Engineer: The target is a cytochrome c from Campylobacterota, and the site is a largely helical surface. The binder is an antibody Fv.

Target: MKRTLLAFITLAALTSSLYAYSQEDRIKDMRTMADALAEVQKGILYNNKKLVHDGIENLKKASKNIEITPKSDMDYSATFAKSQAVNIFRYANKVNLSMDEGKKHSALTNYTKVMNQCISCHNKIRKWNQ

Starting design: VH: QVQLQESGPGLVKPSETLSLTCTVSGFSIDDYLLHWVRQAPGKGLEWLGVILSYGFTLYNTPFTSRLTISVDTSKNQFSLKLSSVTAADTAVYYCARDGEDDGFHWGQGTLVTVSS VL: EIVLTQSPDFQSVTPKEKVTITCRASQSVGNNLHWYQQKPDQSPKLLIKHSSTRESGIPSRFSGSGSGTDFTLTINSLEAEDAATYYCQQNFDMPITFGQGTKLEIK

Analyst: Every structure here, and every gain, loss or tie, is computed rather than measured. Binder residues carry H: for heavy or L: for light, and target residues have no prefix. Numbering runs sequentially along each chain, without an antibody scheme.

Engineer: Is binding lost with H:D31N?

Analyst: No, predicted binding improves, and this becomes the working design. In CDR-H1, H:Asn31 keeps the aspartate's backbone hydrogen bond to Asn93 and adds contact with Leu97. A neutral amide plausibly sits more comfortably than a charge beside that leucine.

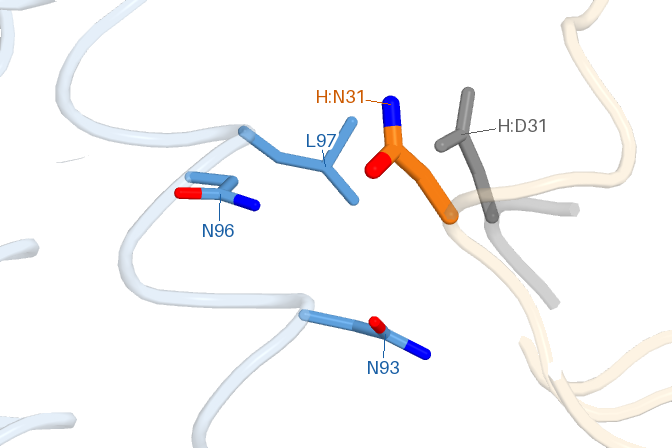
H:D31N near Asn93, Asn96 and Leu97, with the old side chain gray, the new one orange and target residues blue. Dashes in these pictures mark polar contacts in a single prediction; a bond that most other predictions lack is treated as absent in the text.

Engineer: Which way do H:Y32M, H:F56D and L:D93L together shift affinity?

Analyst: Downward in the prediction, so they are dropped. H:Tyr32 rests against Leu97, and H:Phe56 against Lys64, Lys82 and Ala85, whereas their replacements hardly reach the target. L:Leu93 trades a hydrogen bond to Ser83 for contact with Phe80. Lost aromatic packing may contribute, but no substitution is isolated.

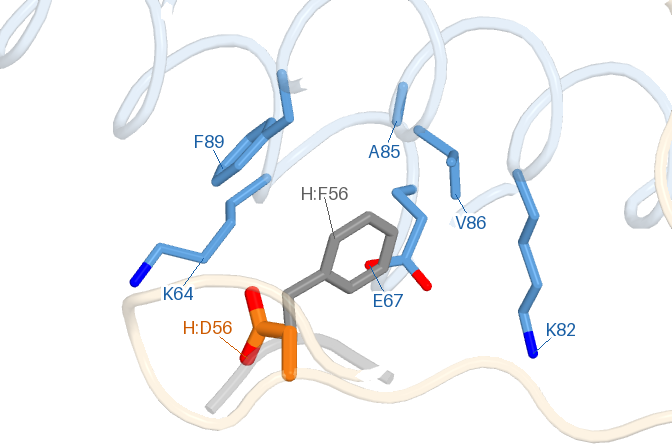
H:F56D near Lys64, Lys82 and Ala85.

Engineer: True or false: H:F56W with H:E100R would boost affinity.

Analyst: False; modelled affinity goes down, and neither is kept. H:Trp56 extends the phenylalanine's contacts to Ser63 and Phe89. H:Arg100 exchanges a backbone bond to Lys94 for hydrogen bonds to Asn87 and Tyr91, but approaches Arg90, which loses its bonds to H:Asp102 and L:Asn91. Charge repulsion may outweigh the added contacts.

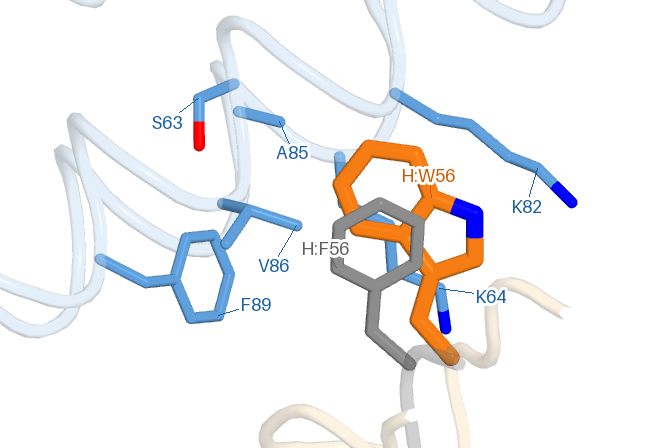
H:F56W near Ser63, Lys64 and Phe89.

Engineer: Do H:L52A and L:M94W cost binding?

Analyst: No, computed binding strengthens, and both join the working design. H:Ala52 keeps Phe89 but releases Val86. Where the methionine meets only Val86, L:Trp94 also lies against Ser83 and Arg90 and hydrogen-bonds to Asn87. An indole offers both broad surface and a donor, though either substitution could drive the gain.

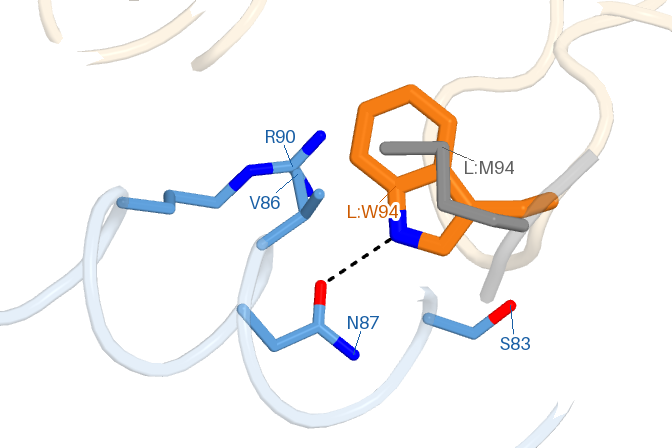
L:M94W with Ser83, Val86, Asn87 and Arg90.

Engineer: Predict the direction in which H:E100Q shifts affinity.

Analyst: Neither direction; expected affinity is about unchanged, so the glutamate stays. H:Gln100 avoids the like charge near Glu101 and hydrogen-bonds to Ser98 and Ser106, but loses the backbone bond to Lys94. These effects may cancel.

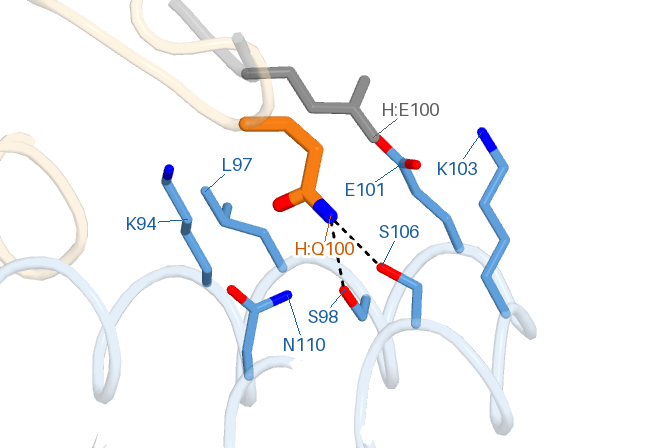
H:E100Q near Lys94, Ser98, Glu101 and Ser106.

Engineer: True or false: H:Y32H with L:N91W would raise affinity.

Analyst: False; predicted affinity stays level, and the working design stands. H:His32 touches Leu97 as the tyrosine does. L:Trp91 retains the backbone bond to Arg90 and replaces the asparagine's other hydrogen bond with packing. Keeping the same partners may explain the tolerance.

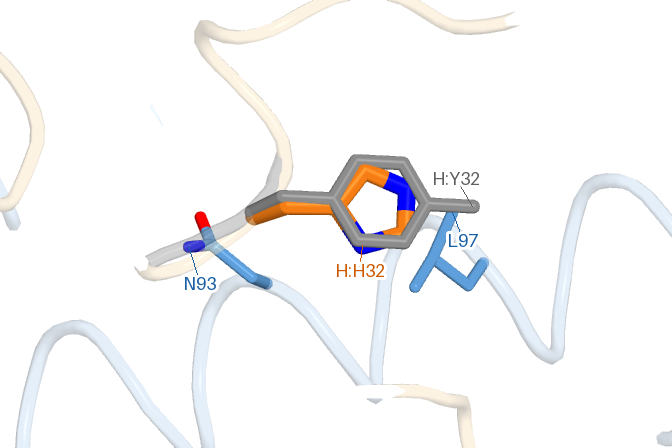
H:Y32H beside Asn93 and Leu97.

Engineer: Is binding lost with H:Y54F?

Analyst: No, it is preserved in the model, though the substitution is not adopted. The ring still lies along Glu57, Lys60, Lys61 and Lys64. The hydrogen bond to Glu57 and backbone bond to Lys64 disappear, suggesting they contribute little overall.

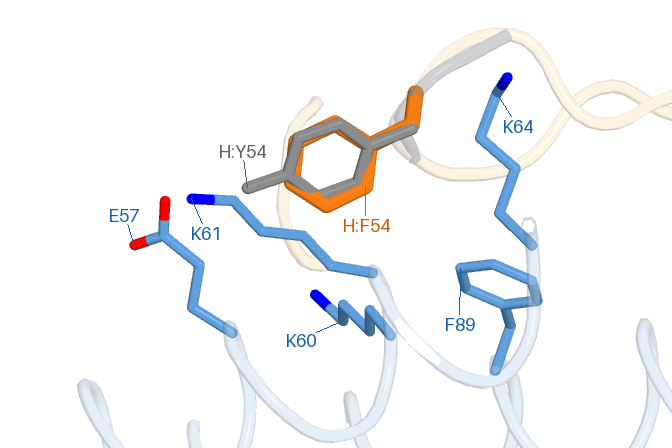
H:Y54F with Glu57, Lys60, Lys61 and Lys64.

Engineer: Where does affinity move with H:Y32I and H:D102R?

Analyst: Sharply downward, as computed, so both are discarded. H:Asp102 in CDR-H3 forms salt bridges with Arg90 and Lys94. Arginine forfeits them and puts positive charge beside Arg90, despite bonding to Tyr91. H:Ile32 loses Leu97 and only grazes Phe89. Charge reversal is a plausible cause, but this trial cannot separate the two.

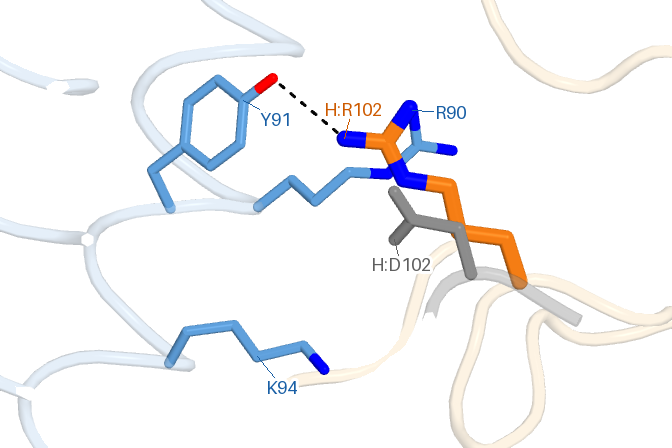
H:D102R near Arg90, Tyr91 and Lys94.

Engineer: True or false: H:N31D with L:W94F would improve affinity.

Analyst: False; predicted affinity falls, and the working design is unchanged. H:Asp31 keeps the backbone bond to Asn93 but loses Leu97 and the hydrogen bonds to Lys60 and Asn96. L:Phe94 still covers Ser83 and Val86, but the smaller ring, lacking a donor, gives up Asn87 and Arg90.

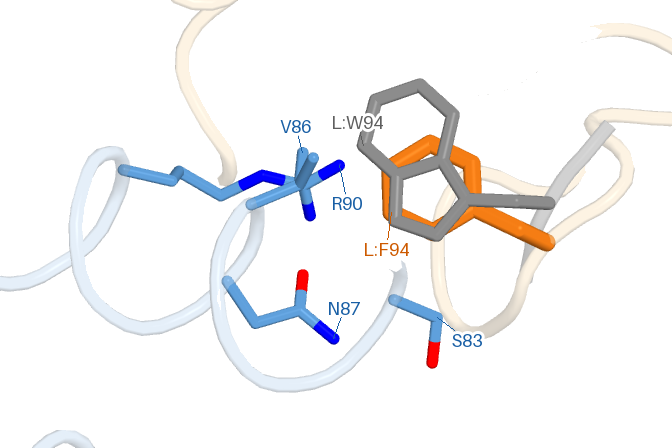
L:W94F with Ser83, Val86, Asn87 and Arg90.

Engineer: Does binding decline with H:D98E and L:N91S?

Analyst: No, modelled binding holds, and neither is carried forward. The longer H:Glu98 preserves the salt bridge to Arg90. L:Ser91 keeps the backbone bond to that arginine, so the asparagine's additional hydrogen bond appears dispensable here.

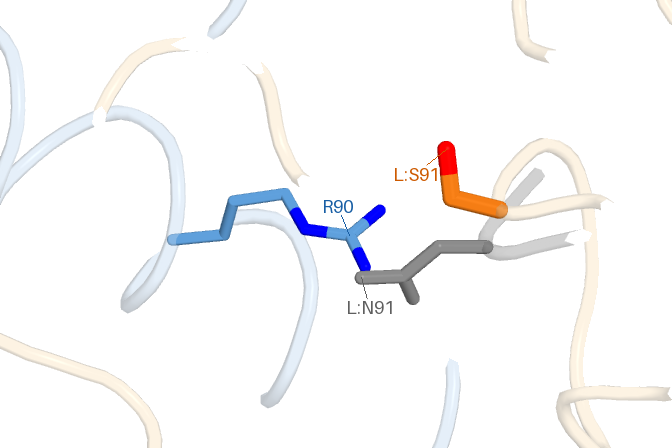
L:N91S beside Arg90.

Engineer: Predict how H:Y54K, H:F56L and H:E100L shift affinity.

Analyst: Upward; expected affinity rises, and all three enter the working design. H:Lys54 retains only the backbone bond to Lys64. H:Leu56 leaves Lys64 and Lys82 but stays on the nonpolar Ala85, Val86 and Phe89. H:Leu100 rests against Lys94 instead of bonding to it, and removes the like charge near Glu101. Better chemical matching may help, but the contacts do not single out a cause.

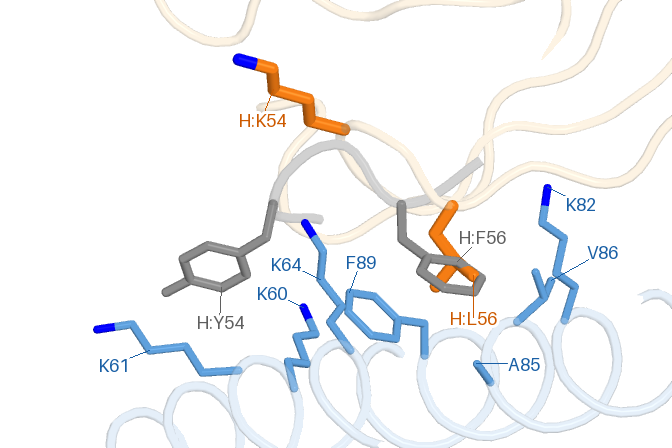
H:F56L and H:Y54K near Lys64, Ala85, Val86 and Phe89.

Engineer: True or false: H:K54L would boost affinity.

Analyst: False; computed affinity stays level, so the lysine remains. Leucine keeps the backbone bond and adds contact with Lys60, Lys61, Lys64 and Phe89. Elsewhere, H:Asp102 loses its salt bridge to Arg90, possibly offsetting that packing.

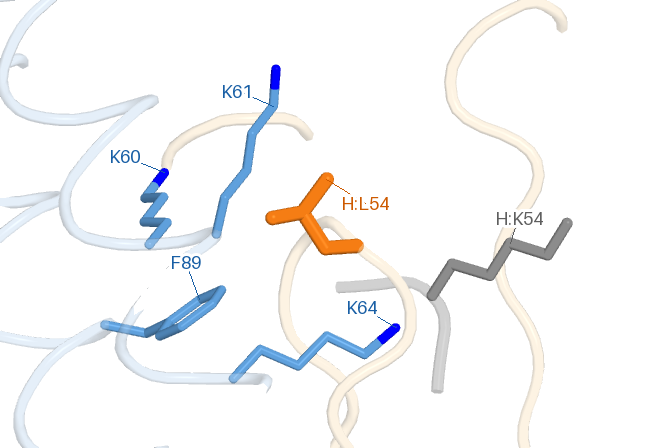
H:K54L near Lys60, Lys61, Lys64 and Phe89, with the old binder overlaid on the new pose.

Engineer: Is binding lost with H:D30N?

Analyst: No, it is predicted to hold, and the aspartate stays. Either residue bonds to Lys60 through the backbone, an interaction that needs no side-chain charge.

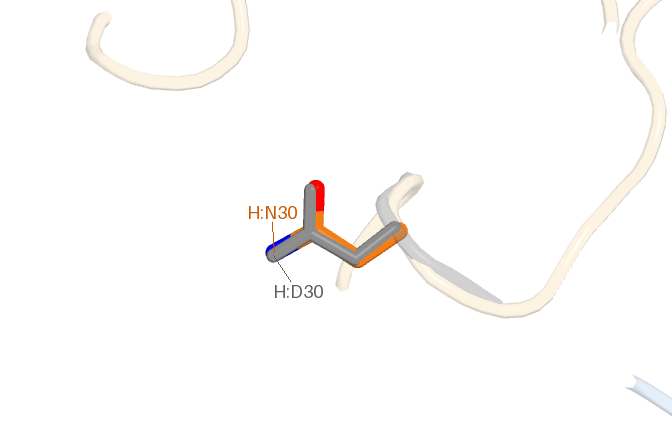
H:D30N, with no target residue close enough to draw.

Engineer: Which way do H:D30S and H:A52I move affinity?

Analyst: Steeply downward in the model, so neither is kept. H:Ser30 loses the backbone bond to Lys60. H:Ile52 touches Phe89 as alanine does, but neighboring H:Ser53 loses Phe89 and H:Lys54 loses its bond to Lys64. The branched side chain may displace CDR-H2, although the serine could also be responsible.

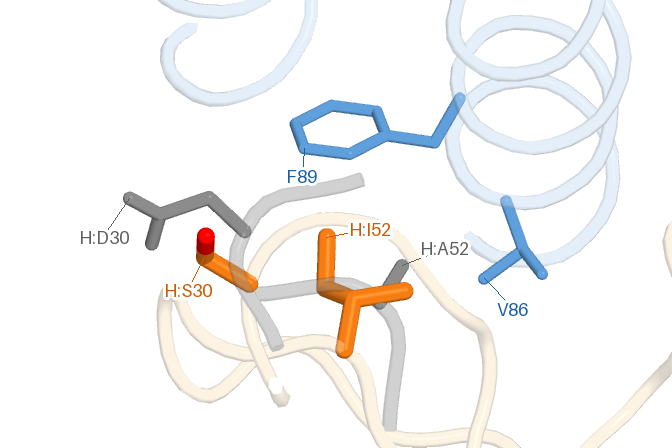
H:A52I and H:D30S, shown with Val86 and Phe89.

Engineer: True or false: H:N31L would raise affinity.

Analyst: False; expected affinity is about the same, and the asparagine remains. Leucine keeps the backbone bond to Asn93 and swaps the hydrogen bond to Asn96 for contact with Leu97. Given the aspartate results, being uncharged may matter more here than having an amide.

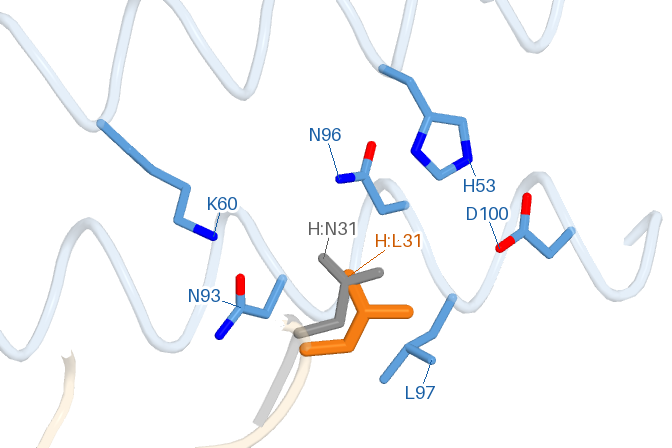
H:N31L near Asn93, Asn96 and Leu97.

Engineer: Do H:L100E and L:N91H cost binding?

Analyst: No, predicted binding is preserved, and the working design stands. H:Glu100 gives up contact with Lys94 and restores the like charge near Glu101, while L:His91 keeps the backbone bond to Arg90 and adds packing there. The effects may be small or may offset each other.

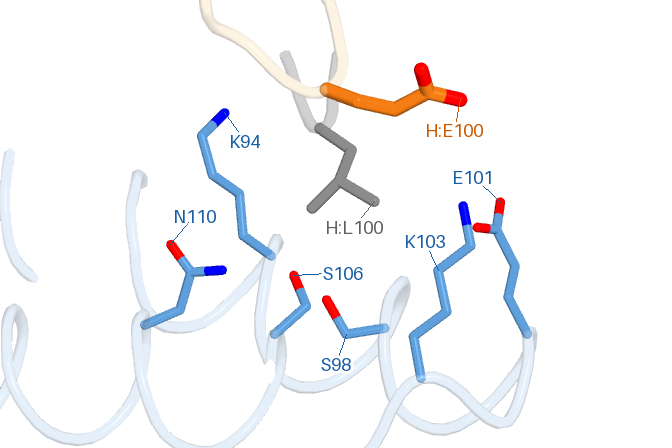
H:L100E near Lys94 and Glu101.

Engineer: Which design is best overall?

Analyst: The one carrying H:D31N, H:L52A, H:Y54K, H:F56L, H:E100L and L:M94W. It is predicted to bind far better than the start, with a confidently modelled interface.

Final design: VH: QVQLQESGPGLVKPSETLSLTCTVSGFSIDNYLLHWVRQAPGKGLEWLGVIASKGLTLYNTPFTSRLTISVDTSKNQFSLKLSSVTAADTAVYYCARDGLDDGFHWGQGTLVTVSS VL: EIVLTQSPDFQSVTPKEKVTITCRASQSVGNNLHWYQQKPDQSPKLLIKHSSTRESGIPSRFSGSGSGTDFTLTINSLEAEDAATYYCQQNFDWPITFGQGTKLEIK

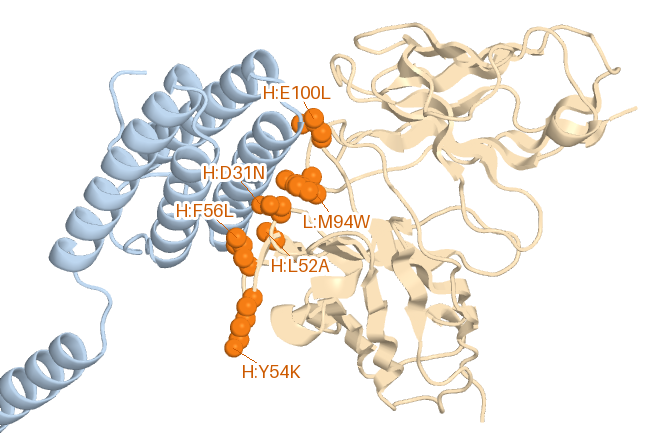
The final complex, with the target pale blue, the binder pale orange and side chains that differ from the start as orange spheres.

Engineer: What does this target want from a binder?

Analyst: The predictions favor nonpolar cover over Ala85, Val86 and Phe89, alongside an acid facing Arg90 and Lys94. H:Ala52, H:Leu56 and H:Leu58 provide the cover, and H:Asp102 the acid. L:Trp94 combines contact with Val86 and a hydrogen bond to Asn87. Near Asn96 and Leu97, they favor an uncharged residue at H:31 and apparently a ring at H:32. Positions H:54 and L:91 accept varied side chains, and H:100 tolerates glutamate, glutamine or leucine.

They disfavor aspartate at H:31. Other warnings come from combined substitutions and are less certain: arginine at H:100 or H:102 near Arg90, aspartate at H:56, phenylalanine at L:94, and isoleucine at H:52 paired with serine at H:30. Extra contacts alone do not reliably improve predicted binding.